# Fitting a nanobody to a DUF3000 domain-containing protein

How does a binder cover a surface that is both oily and charged? That was the problem posed by our target, a DUF3000 domain-containing protein. Its strands offered aliphatic and aromatic side chains interspersed with arginines, beside a proline-rich loop. Burying nonpolar surface generally pays, but burying a charge without a partner is costly.

The target sequence was: MTALDPAGSARGRGLGPQISTPGIDELPESFRSALGELRRARPRHQALVEEIPAPVKLAPYAVALRAEVLEPSAKTPVHGPARLRPAPEEPDMLATGRFILLHDPQGQETWGGTFRVVIYIRAELDADMGNDPLLAEVAWTWLSDSLDQCGVEHSHAGGTATRILSESFGSLEERRASNTVELRASWTPTGSHLGRHLEAWADMVCSFAGLPPLPDGVVALPHVRRN

The starting binder was this 117-residue nanobody: QVQLAESGGGLVQPGGSLRLSCSASGGTEGLDRMGWYRQAPGKQRELVASIALSGSGGTNYADSVKGRFTISRDNVEKRVYLEMNNLKPEDTAVYYCNARLVEFHYWGQGTQVTVSS

Predicted complex (target, then binder):
């Protein structure tokens, strides 16, 4: 019994990420508390979030997470027995992302605080779907608006959004055209709800994948769709 | 953790050529530029060349190396190359590979380039 929950709002959200505790004991309390907030986050379940090795040279303390959003039907065989070969097709990856939380107890002037969030989001779209030349600019504006609308308290936001079009010609004409959208950003959390930052990021990865928004999540990215 | 491995430095006579190589491994998703900086004794580290890892691969060069140095990339291997031609004594420095993540930089350990007759 999973989706009958009377609260209703948990239907599209999974359990928080599993985050290892480094060593036994030498983390500052502020970072231990932040890790606890991340563990209690409830990211959208289509964003398959897992811990990855953290950067050790960017700040004294760090945790890193990766997300993947996969096409739902890619794991099911679609053919009869004569086509059930042992080599499974990999599911199409609709989007991927990284979420890095950095902590320097002494603070850093350019952060304006002692914590920093760094994100990356990438989605590959058929050329037909991502054909708007302003998509990168729209994605950046959308990020700023989405953080505000979800109540993600932050400051010192910056980053880049990039659109990459790849087309084939001549002898390679039968190769598929592709369209890639990337978003890289960083910001300083200014409140105490770091789990919301993780949840917003997971929602953003799902939006780049073209999934419809949850009622309490970020709005859909314009001109990115999933059929 | 991103790790940068450099190779290709050495001693060369003026007018000679060298090719530097740098590979990145260990969590390279999200890196947006790679490139080379250099630092001569007593001087500040300065950009030599950089290349975007996405898009068309836009390049940036210090004025002092334009026309002599060429940066290129292999995005499958997350590797960049610096072809250095017509080397001059003022090119003598430790050359550091650099990879960028938003405002953050990863650095290699450096490789010495010495241009001397």

All structures and binding changes here came from computation, not experiment. Residues were numbered sequentially along each chain, without an antibody numbering scheme. A script chose mutations in the binder, and each mutant was compared with the best design so far, which we will call the reference.

## CDR3 against the strands

We begin with F104Y, which was predicted to be tolerated, with binding about unchanged. The binder's Phe104, in CDR3, rested against target Leu58, Leu102, Trp111, Arg116 and Val118. Tyrosine kept the leucine and valine contacts and hydrogen-bonded to Trp111, but no longer touched Arg116. Elsewhere, binder Glu29 stopped packing against target Arg98, and binder Leu101 against target Val118. Gains and losses may have cancelled, and the starting design remained the reference.

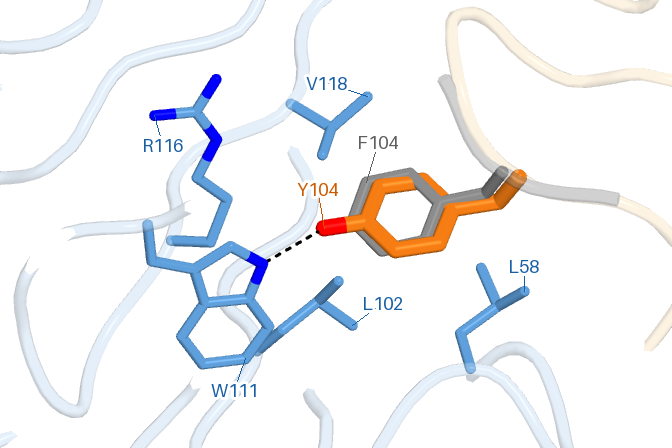
F104Y is shown with the old side chain in gray, the new one in orange, and target Leu58, Leu102, Trp111, Arg116 and Val118 in blue. Only one of the repeated predictions is pictured each time, with dashes for its possible hydrogen bonds; a bond that most other predictions lack is treated as absent in the text.

The combination G55D+R100K+L101F+V102L was predicted to bind more tightly. In CDR3, Leu101 had touched only target Val118, whereas phenylalanine also reached Tyr120 and Arg184. Next door, leucine in place of Val102 kept target Arg184 and Ala185 and exchanged Val118 for Gly159. Neither Asp55 in CDR2 nor Lys100 in CDR3 made a lasting contact.

There were losses too: the hydrogen bonds from binder Gly27 to target Arg98 and from binder Ser54 to target Glu182, along with Glu29's packing on Arg98. Broader nonpolar coverage of the strands plausibly outweighed them, although this mutant could not apportion the credit. All four mutations entered the reference.

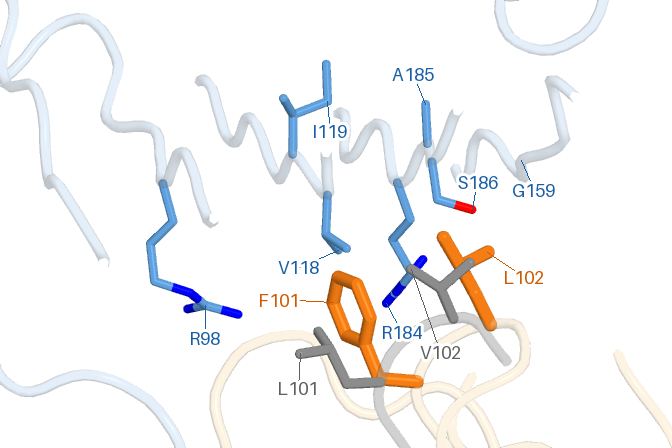
V102L and L101F are shown near target Val118, Gly159, Arg184 and Ala185.

S54K+F101L+L102R+F104W was predicted to be severely damaging, and no reliable bound structure emerged. Binder Ser54 had only grazed target Thr162, but the three CDR3 residues had all been packed against the target. The mutations removed a ring, put a positive charge near target Arg184 and enlarged the side chain beside target Leu58. Any of these could have been responsible, and none was kept.

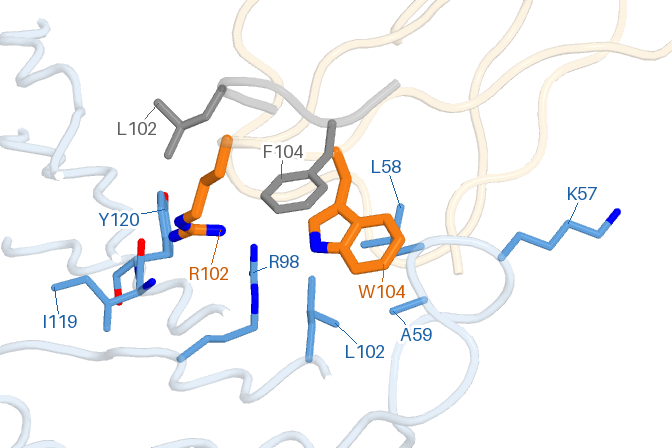
F104W and L102R are overlaid on the reference pose, near target Leu58, Arg98, Leu102 and Tyr120.

## CDR1 and the N-terminus

A single extra methylene, D32E, was predicted to strengthen binding. The binder's Asp32, in CDR1, had lain against target Arg184. Glutamate preserved that contact and added a hydrogen bond to target Thr160, which binder Leu102 now touched as well. Since the charge was unchanged, reach was the likely explanation. Glu32 was carried forward.

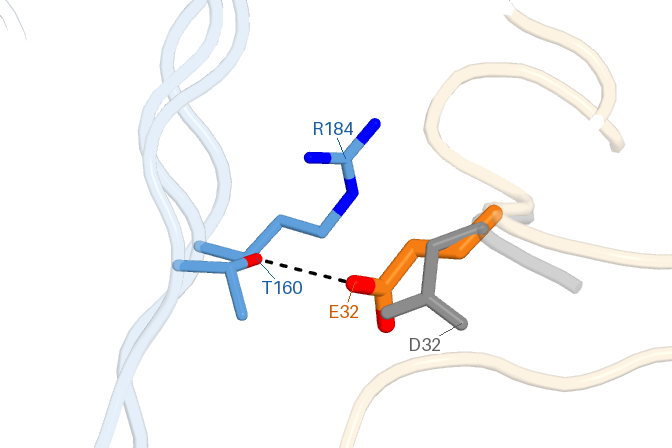
D32E is shown with target Thr160 and Arg184.

G27Q was predicted to be advantageous. By this stage Gly27 in CDR1 had no persistent partner. Glutamine lay against target Ile52 and hydrogen-bonded to the backbone of Pro53, while the binder's framework residue Gln1 gained a backbone-to-backbone hydrogen bond with that same proline. Loops often leave carbonyls exposed, and a glutamine amide is well suited to meeting one. This mutant became the reference.

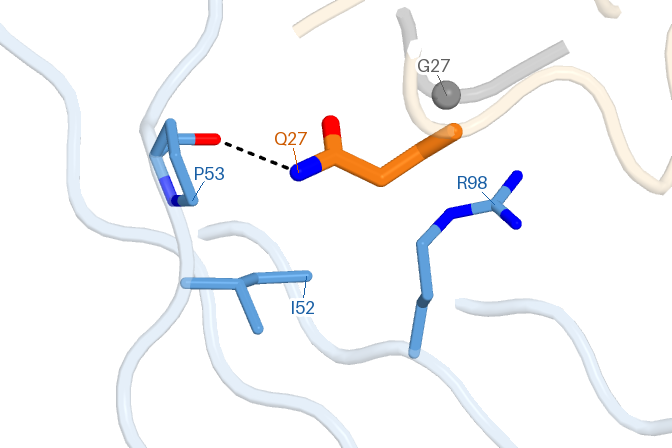
G27Q is shown with target Ile52, Pro53 and Arg98.

## The surface around target Arg184

The reversion L102V was predicted to weaken binding greatly. The binder's leucine had spanned target Gly159, Thr160, Arg184 and Ala185. Valine kept the latter pair and returned to Val118, giving up Gly159 and Thr160. Farther away, binder Gln1 lost its hydrogen bonds to target Pro53 and Val56 and its contact with Pro55.

A new salt bridge from binder Glu32 to target Arg184, and a contact between binder Phe101 and target Ile100, did not compensate. The shorter side chain may have changed how the whole nanobody sat. Leucine stayed, now with evidence of its own value in this background.

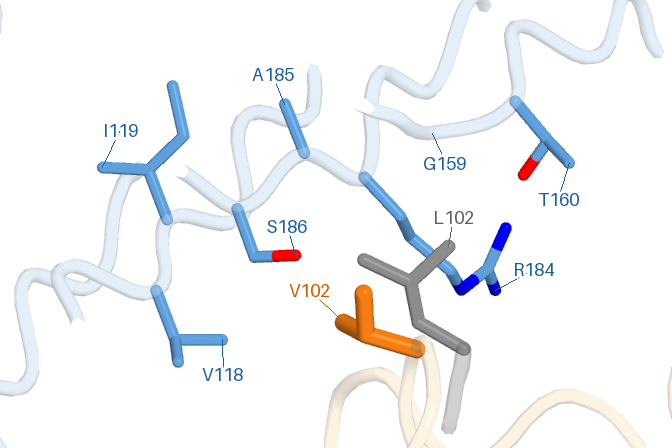
L102V is shown with target Val118, Gly159, Thr160, Arg184 and Ala185.

For G30Y+E32R+F101L+Y106F, the prediction was much weaker binding, without a credible docked arrangement. In the reference, binder Gly30 hydrogen-bonded through its backbone to target Arg184, Glu32 and Phe101 lay against that arginine, and Tyr106 in CDR3 touched target Leu58. Arginine at position 32 could have repelled Arg184, and tyrosine at 30 could have crowded it, but the effects were inseparable. The reference stood.

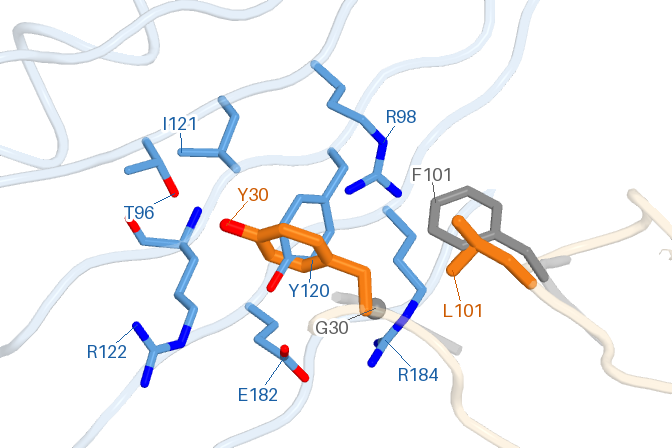
F101L and G30Y are superimposed on the reference pose, near target Arg98, Tyr120, Glu182 and Arg184.

L31S+F101K+F104R+Y106F was also predicted to be highly damaging. Binder Leu31 had only brushed target Arg184, and phenylalanine at 106 would still have offered target Leu58 a ring. The likelier trouble lay at 101 and 104, where positive charges replaced rings that had covered target Val118, on a face already rich in arginine. With no dependable pose, that remained an inference, and the mutant was dropped.

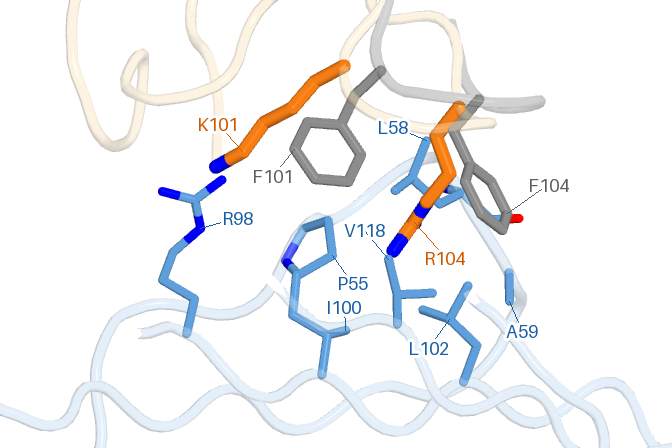
F104R and F101K are placed on the reference pose, near target Leu58, Arg98, Leu102 and Val118.

G30P+L31M+E32Q+Y106K was predicted to bind far more weakly, and its position on the target was uncertain. Proline could have distorted the CDR1 backbone where Gly30 met target Arg184, beside the lightly engaged Leu31. Glutamine removed Glu32's charge near that arginine, and lysine replaced the ring against target Leu58. No single cause could be identified, and the reference was retained.

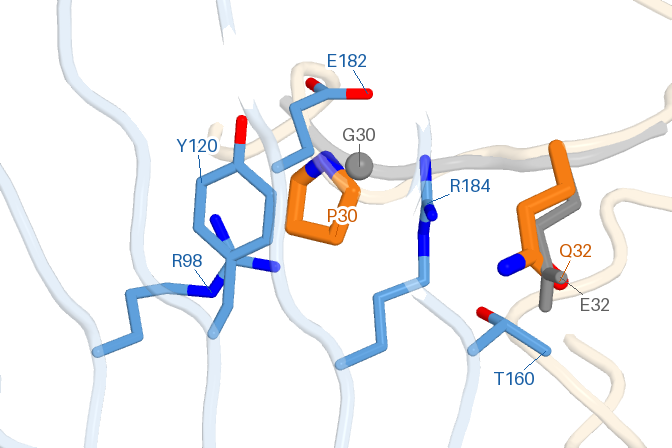
E32Q and G30P are mapped onto the reference pose, near target Tyr120, Thr160, Glu182 and Arg184.

## The aromatic and acidic contacts

On its own, F101Q was predicted to weaken binding sharply, leaving no trustworthy complex. The binder's Phe101 had bridged target Val118, Tyr120 and Arg184. A flat ring can cover nonpolar groups and lie along an arginine, which a flexible, polar glutamine does less well. Leucine had served here in the starting design, so the inferred need was for hydrophobic bulk, not necessarily a ring. Phe101 stayed.

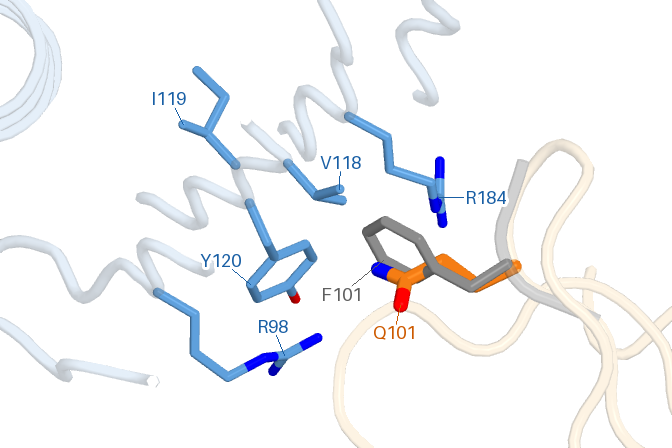
F101Q is overlaid on the reference pose, with target Val118, Tyr120 and Arg184.

E103M was predicted to be very damaging and likewise yielded no convincing pose. Glu103, in the binder's CDR3, had formed a salt bridge with target Arg116 and a hydrogen bond with Ser186. Methionine has similar length but no charge and little capacity for hydrogen bonding. Filling the space was apparently not enough, so glutamate was kept.

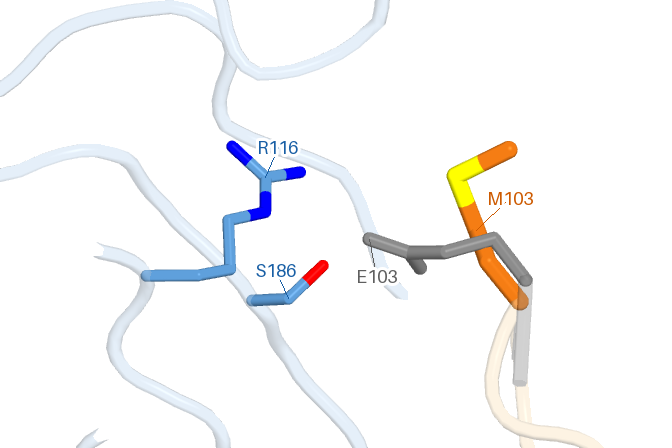
E103M is superimposed on the reference pose, with target Arg116 and Ser186.

Shortening an acid in CDR1, E29D, was predicted to be tolerated, leaving binding much the same. Binder Glu29 had touched target Tyr120 and held Arg98 through both a backbone hydrogen bond and a salt bridge. Aspartate kept the Tyr120 contact and the backbone bond, but paired its charge with target Arg122. A choice of nearby arginines probably made length less critical. The reference kept Glu29.

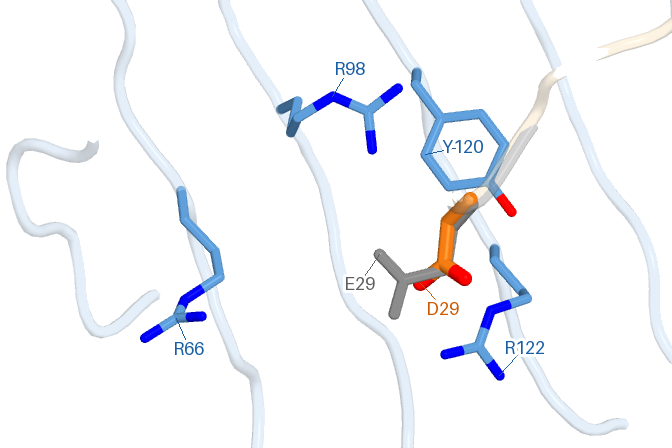
E29D is shown with target Arg66, Arg98, Tyr120 and Arg122.

## CDR3 between target Leu58 and Thr160

With E32I+F101G+L102S+F104W, binding was predicted to be far weaker, and no binding mode could be assigned with confidence. Isoleucine could not reproduce binder Glu32's hydrogen bond to target Thr160. Glycine and serine stripped away the nonpolar side chains around target Arg184, while tryptophan added bulk near target Leu58 and Val118. So much changed that tryptophan itself could not be judged. The mutant was set aside.

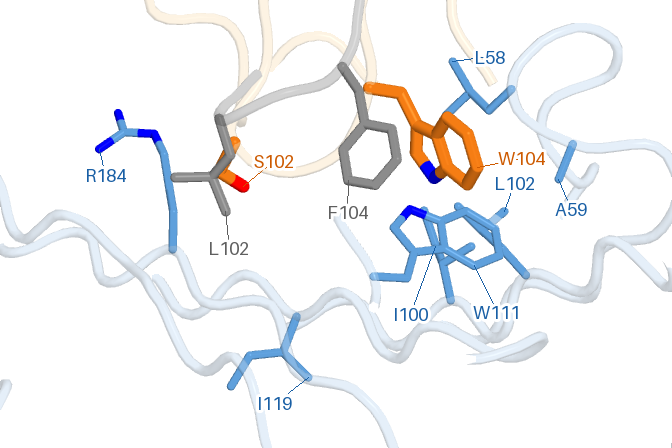
F104W and L102S are placed on the reference pose, near target Leu58, Leu102, Trp111 and Arg184.

F104Y, now made in the current reference, was predicted to be strongly damaging. Tyrosine retained Phe104's contacts with target Leu58, Leu102 and Val118 and hydrogen-bonded to Trp111, just as it had when it was tolerated in the starting design. The contacts did not explain the difference. A mutation's predicted effect evidently need not transfer between backgrounds, and Phe104 remained.

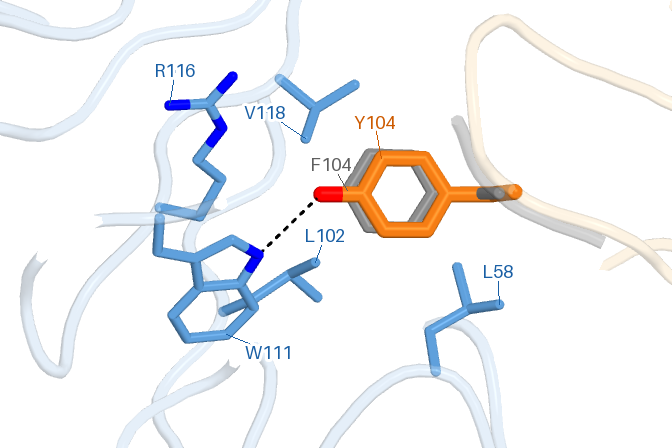
F104Y is shown with target Leu58, Leu102, Trp111, Arg116 and Val118.

L102S was predicted to bind much more weakly, with no well-defined complex. Serine is small and polar, and presumably could not cover target Gly159, Thr160, Arg184 and Ala185 as the binder's leucine had. Together with the valine result, this suggested that the position needed a nonpolar side chain with enough reach. Leucine was retained.

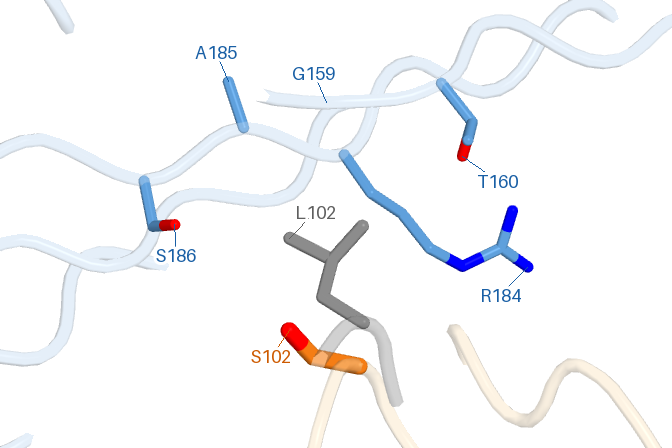
L102S is overlaid on the reference pose, with target Gly159, Thr160, Arg184 and Ala185.

## What this target wants

The best design overall carried G27Q+D32E+G55D+R100K+L101F+V102L. It was predicted to bind far more tightly than the starting nanobody, and its interface was modelled with confidence.

Its sequence was: QVQLAESGGGLVQPGGSLRLSCSASGQTEGLERMGWYRQAPGKQRELVASIALSDSGGTNYADSVKGRFTISRDNVEKRVYLEMNNLKPEDTAVYYCNAKFLEFHYWGQGTQVTVSS

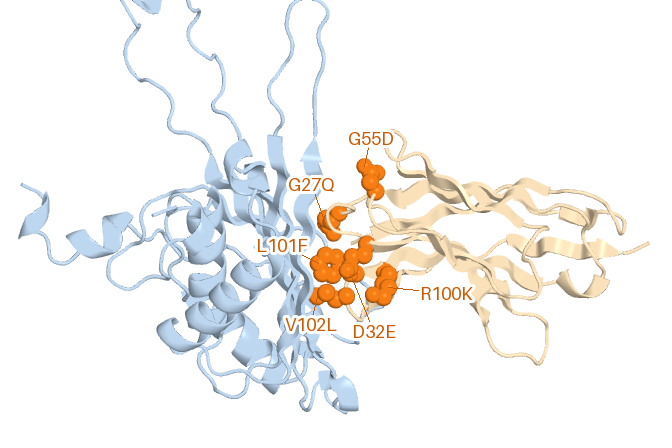
The whole final complex is shown with the target in pale blue, the binder in pale orange and the side chains that differ from the start as orange spheres.

The predictions favored a largely hydrophobic CDR3: phenylalanine at 101 over target Val118, Tyr120 and Arg184, leucine at 102 reaching target Gly159 and Thr160, and phenylalanine at 104 against target Leu58, Leu102 and Val118. Among these, binder Glu103 supplied a carboxylate for target Arg116 and Ser186.

In CDR1, they favored glutamine at 27 for the target's loop at Ile52 and Pro53, glutamate at 32 to reach target Thr160, and either acid at 29. Binder Gln1, Gly30 and Tyr106 also made contacts, but were never varied alone.

The changes to avoid, according to the predictions, were a polar residue at 101, a shorter one at 102, loss of the acid at 103 and, in the improved background, tyrosine at 104. Added positive charge near the target's arginines also looked unfavorable, although it was only ever tried alongside other mutations.